Designing a minibinder against a PepSY domain-containing protein

The target is a PepSY domain-containing protein from the Terrabacteria group.

Target sequence: MEAKLGIIPVQEALAKYSALYPKDQLTKLQIEHEGPFLKYEMVGNDGQERHIYEFNAATEEVLKERSRPMKPKQKEPSRLARRALNTTNLLPLSEITEIALKQVPVDNPYQWELDRKKERTVWKVEIADQRGGAFYEVKVDAQDGTVVEYKVK

Starting binder sequence: MKFSEEEKEIIREILLTLIIELFRFADFLKYEMEELKEDGEENSPPYKFAKKLLKIVEKIIEILKEELRKV

Folding the sequences together gives this model.
Amino acid sequence: MEAKLGIIPVQEALAKYSALYPKDQLTKLQIEHEGPFLKYEMVGNDGQERHIYEFNAATEEVLKERSRPMKPKQKEPSRLARRALNTTNLLPLSEITEIALKQVPVDNPYQWELDRKKERTVWKVEIADQRGGAFYEVKVDAQDGTVVEYKVK
Amino acid sequence: MKFSEEEKEIIREILLTLIIELFRFADFLKYEMEELKEDGEENSPPYKFAKKLLKIVEKIIEILKEELRKV
């Protein structure tokens, strides 16, 4: 999927983030449009500060790098644990996208978000009909490919 | 007003872009509301404002979808 989009692989984006913030737990990863190009937006924390890191998904040009202190309630161990993503053994994005596309009558995926849903790490795939104004959202377990939610937007 | 086919394609791209950006804004509002709820502030003015704004954003999205279908 990344090769078709002309962007760096998700595994490379994860490695890039981990090199910058080796103590962080990731809480969000998005592939989305920034005007004419796709960007990676990555969010994580070390239990004290939240980090936001955005870069052009094709050129790797840094678009945003920001750190902010976390509020006391946000630092609670149970709250940190509920937001942490499991980034091990991720299925290929192409496989996730194929699973999602089978659920919908349209074929234009335009946004991917890795996020926490209860005990699962899921890909939220946004899919559109470019001409008819139809929009769909499919959540797929990032490790086992289970479809956990389908929504007409 | 009547648009050329070239102008229609530009309008279609603009409407699609606006819809997608409004979806992102709606998701942001939902995220902020959930964070406020988890902080125990679901009866607070910021939560109530975000809830009203989300409803308006969702209505605007539906209007733009309808306009996109007309092009």

All structures and binding outcomes here are computed predictions, not measurements.

The first variant, I19R, is expected to be a weaker binder than the starting design, which remains the incumbent. I19, in the binder's first helix, packs against the target's F135. Arginine keeps that contact but brings a charge to an aromatic surface that probably suits isoleucine better. Binder K65 also loses its hydrogen bond to the backbone of target K153.

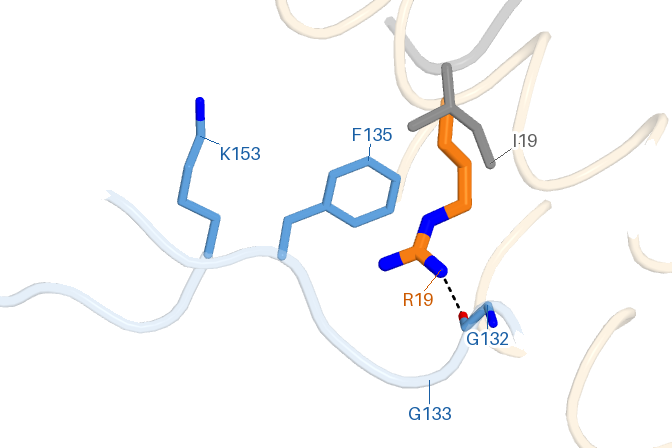
I19R near target F135 and K153, with the old side chain in gray, the new one in orange and target residues in blue. In every panel, a dashed line is a polar contact in that particular model; the discussion ignores those that don't recur across predictions.

K65N with L68Y is expected to give a much weaker binder. In the second helix, residue 65 gives up target F135 and the K153 backbone for G133. Tyrosine spreads over target Q130 to G133, a stretch that leucine only grazes, while binder E9 loses its salt bridge to target R131. The new contacts apparently do not repay the losses, though neither substitution can be singled out.

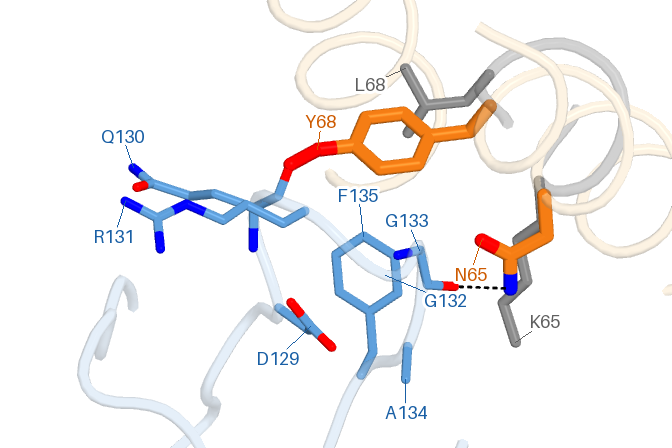
K65N and L68Y beside target Q130, R131, G133 and F135.

For E9L with F23D, a much weaker binder is expected. Leucine at 9 drops the salt bridge to target R131. Binder F23 packs against target F135 and K153, whereas aspartate pairs with K153 but abandons the packing and lies near the like charge of target E126. Either change could be costly.

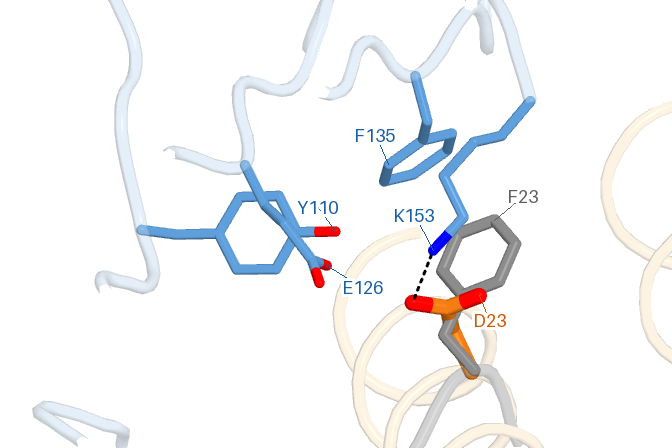
F23D among target Y110, E126, F135 and K153.

The variant carrying R24N and K55P is expected to be a stronger binder, and it becomes the incumbent. Asparagine keeps the hydrogen bond to target Q111 but gives up arginine's salt bridge to E32 and its bond to the H33 backbone. Residue 55, in the second helix, has no lasting target contact before or after. Elsewhere, binder D39 trades the target's K73 backbone for Q74, and binder E41 gains a salt bridge to target K71. The binder may be settling differently, but the credit cannot be divided between the substitutions.

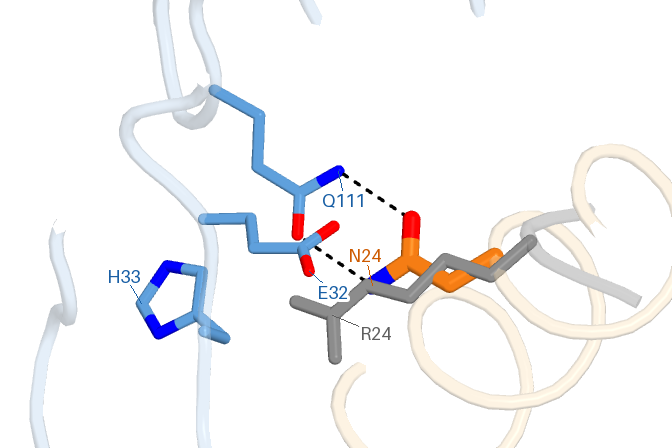
R24N beside target E32, H33 and Q111.

I61T is expected to bind about as well as the incumbent and is not kept. Neither side chain at this second-helix position makes persistent contact with the target, which may explain the tolerance.

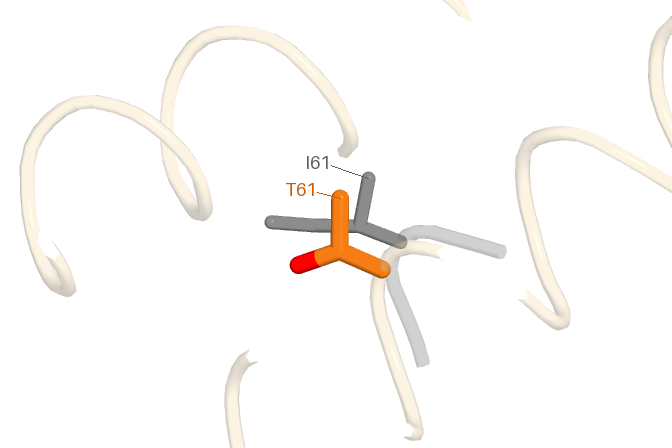
I61T, with no target residue close enough to draw.

With E13D, predicted binding is essentially unchanged, so the incumbent stays. The substitution shortens a first-helix side chain while preserving its charge, and neither form holds on to the target.

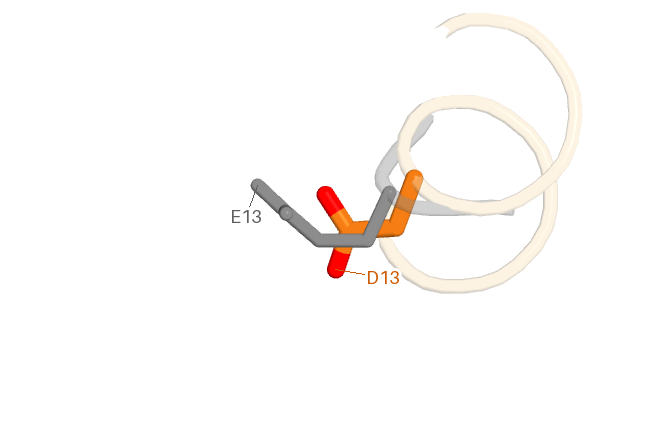
E13D, with no target residue within drawing range.

L16T is expected to make a stronger binder and is carried forward. Leucine packs against target F135, and the smaller, more polar threonine touches both F135 and Q130. Binder R12 now also packs against Q130, binder L68 reaches F135, and binder R69 bonds to the backbone of target G133. Less bulk at 16 plausibly lets both helices settle against this patch.

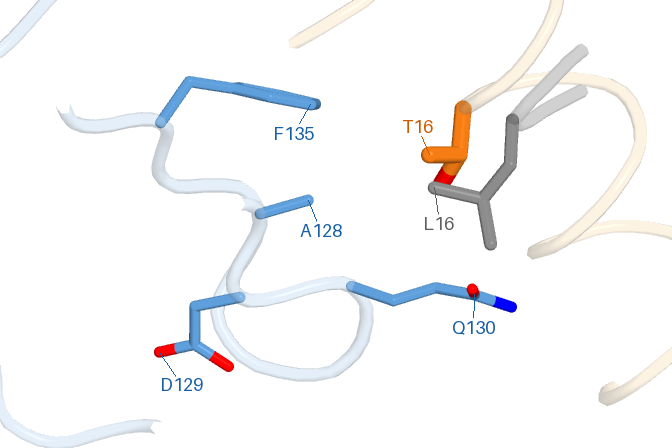
L16T near target A128, Q130 and F135.

Combining D39M and K65L is expected to yield a weaker binder. Binder D39 forms salt bridges with target K71 and R79 and a hydrogen bond with Q74, while methionine only packs against K71 and Q74. Leucine at 65 stays on target F135 but cannot bond to the K153 backbone. Both substitutions remove polar interactions, and either may account for the decline.

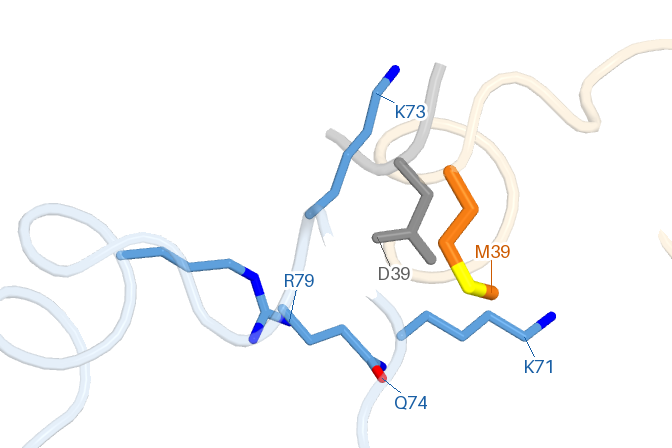
D39M among target K71, K73, Q74 and R79.

L68A is expected to be a weaker binder than the incumbent. Leucine packs against target G133 and F135, whereas alanine merely brushes R131 and G132. Binder E9 also loses target R131, and binder R12 and T16 lose Q130, suggesting that leucine helps seat this whole end of the interface.

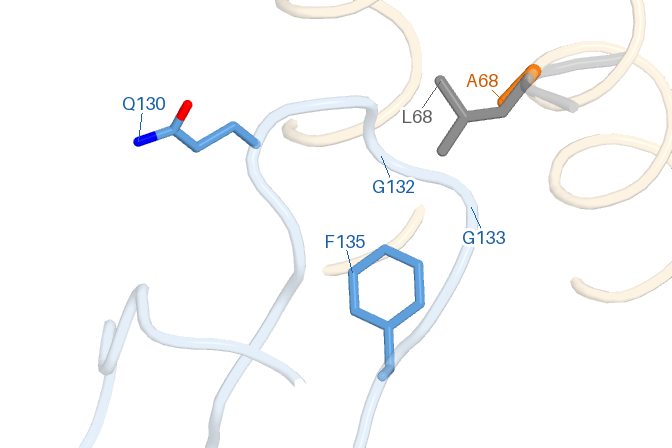
L68A near target Q130, G132, G133 and F135.

A weaker binder is expected from E41G. The glutamate, in the loop between the binder's helices, forms a salt bridge with target K71 that glycine cannot make. Binder D39 also shifts from target Q74 to the K73 backbone. The lost charge is a likely cause, perhaps along with a more flexible loop.

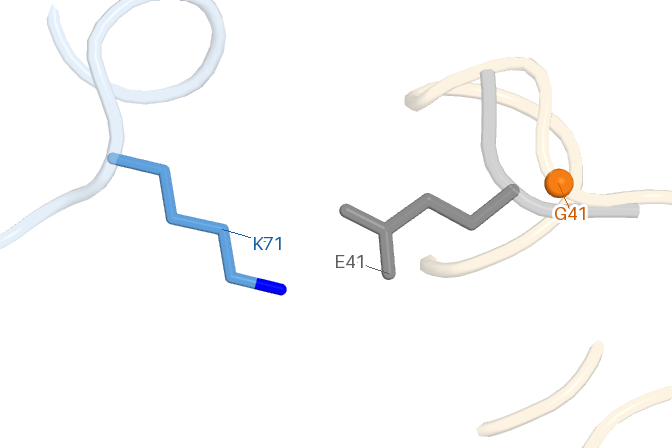
E41G beside target K71.

R12K is expected to leave a weaker binder. Arginine packs against target Q130 and R131 despite sharing R131's charge, while lysine scarcely reaches R131. Binder T16 loses Q130 as well, and binder L68 loses target F135. Arginine's broad, flat tip seems to supply packing that a positive charge alone does not.

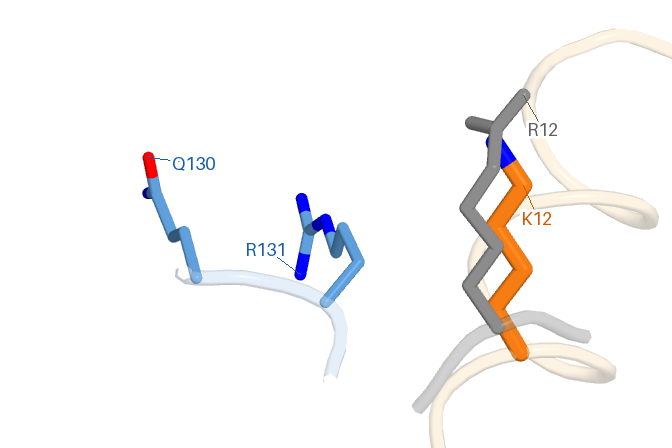
R12K next to target Q130 and R131.

Together, R12Y and N24D are expected to produce a weaker binder. Tyrosine preserves the packing on target Q130 and R131 and adds a backbone hydrogen bond with Q130. Aspartate keeps the bond to target Q111 but places a negative charge near E32. Repulsion there is a plausible explanation, although tyrosine is never tried alone.

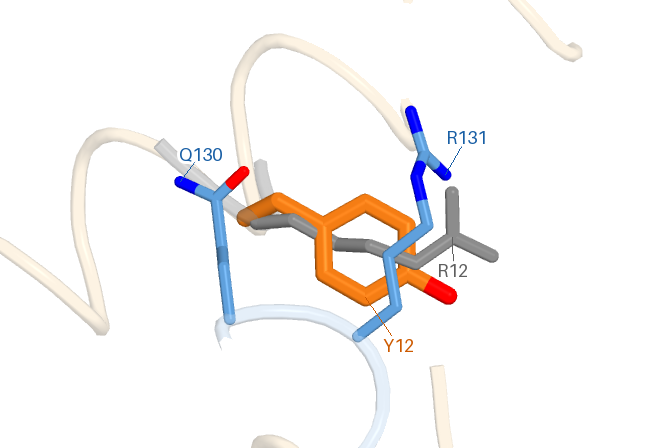
R12Y next to target Q130 and R131.

The variant with F23W and L68F is expected to be a far weaker binder. Tryptophan retains the packing on target F135 and K153. Phenylalanine at 68 leaves F135 and lies against target Q130, G132 and G133, while binder R12, K65 and R69 lose their contacts with Q130, F135 and G133, respectively. Extra bulk at either site may disturb the fit.

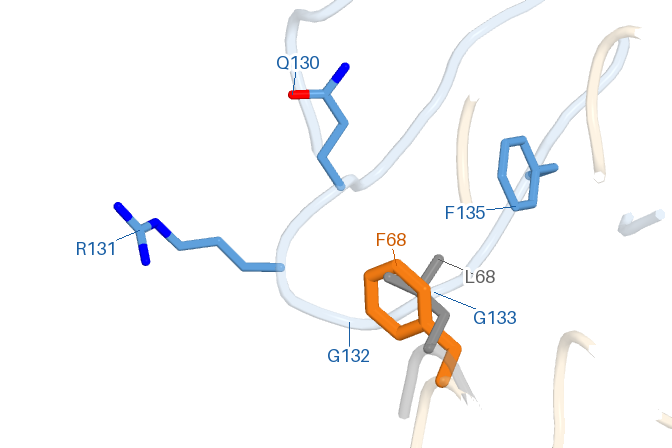
L68F beside target Q130, G132, G133 and F135.

E38A with D39A is expected to be a weaker binder. At the end of the first helix, E38 forms salt bridges with target R79, R82 and R83, and D39 with K71 and R79. The alanines lose all of these, keeping only packing on K71 and glancing contact with K73 and R79. This basic region appears to favor acidic partners.

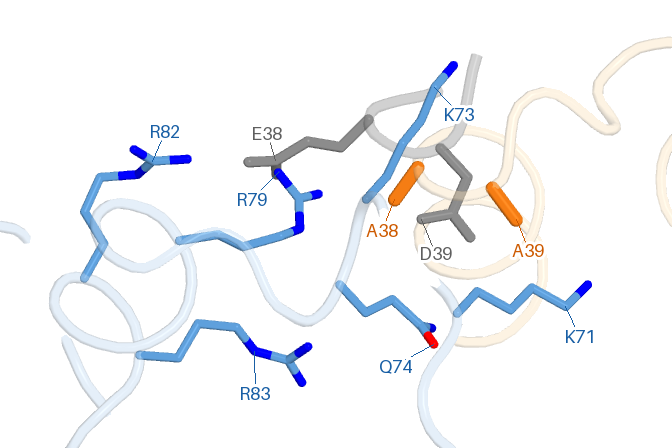
E38A and D39A facing target K71, R79, R82 and R83.

For F23L, predicted binding is about level with the incumbent, which is retained. Leucine packs against target F135 and K153 as phenylalanine does, and binder D27 moves its salt bridge from target K124 to K153. An aromatic ring therefore seems unnecessary at 23.

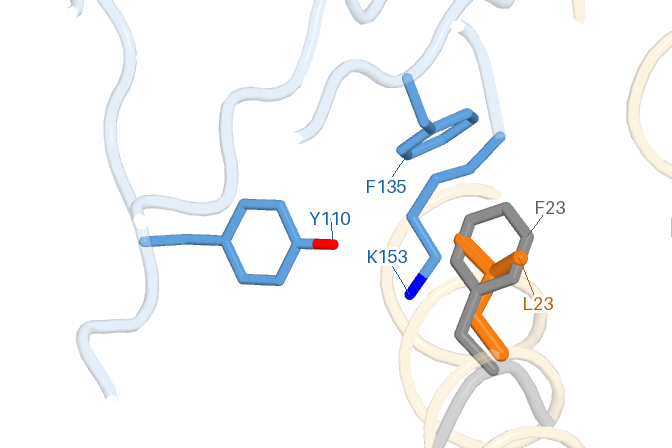
F23L among target Y110, F135 and K153.

Pairing E41D with L68E is expected to give a weaker binder. Aspartate maintains the salt bridge to target K71. Glutamate at 68 bonds to the backbone of target G133 but leaves F135, and binder E9, R12 and T16 lose the same contacts as with L68A. That resemblance points toward position 68, without isolating it.

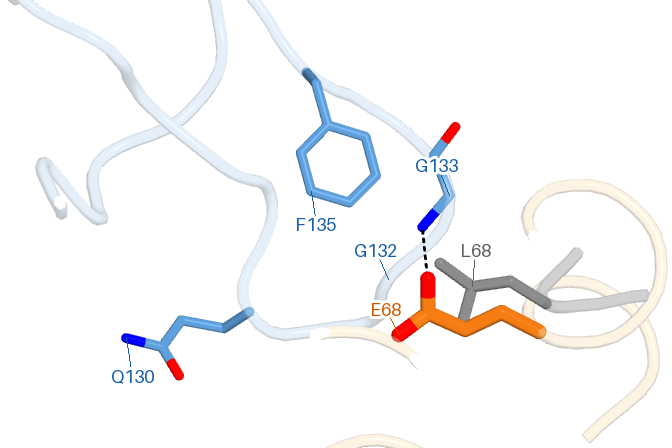
L68E near target Q130, G132, G133 and F135.

The best design overall carries L16T, R24N and K55P. It is expected to be a much stronger binder than the start, and its interface is predicted with confidence.

Final binder sequence: MKFSEEEKEIIREILTTLIIELFNFADFLKYEMEELKEDGEENSPPYKFAKKLLPIVEKIIEILKEELRKV

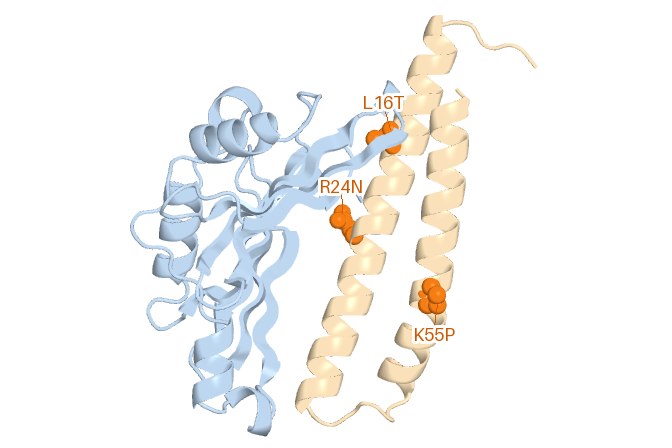
The final complex, with the target in pale blue, the binder in pale orange and side chains that differ from the start as orange spheres.

The predictions favor a binder that surrounds the target's F135 with side chains of moderate size: threonine at 16, isoleucine at 19, phenylalanine or leucine at 23, and leucine at 68. Variants that put a charge at 19, 23 or 68, or shrink or enlarge L68, all fare worse, though several carry a second substitution. Around this patch, the favored binder keeps R12 against target Q130 and R131, E9 paired with R131, and K65 bonded to the K153 backbone.

The target's basic K71, R79, R82 and R83 are best met, in these predictions, by acids at binder positions 38, 39 and 41, supported by the untested E35. Neutralizing 38, 39 or 41 appears best avoided. At 24, neutral asparagine bonded to target Q111 is favored, with the caveat that it arrives alongside P55, and an acid so close to target E32 looks unwise. Binder positions 13 and 61 tolerate the substitutions tried.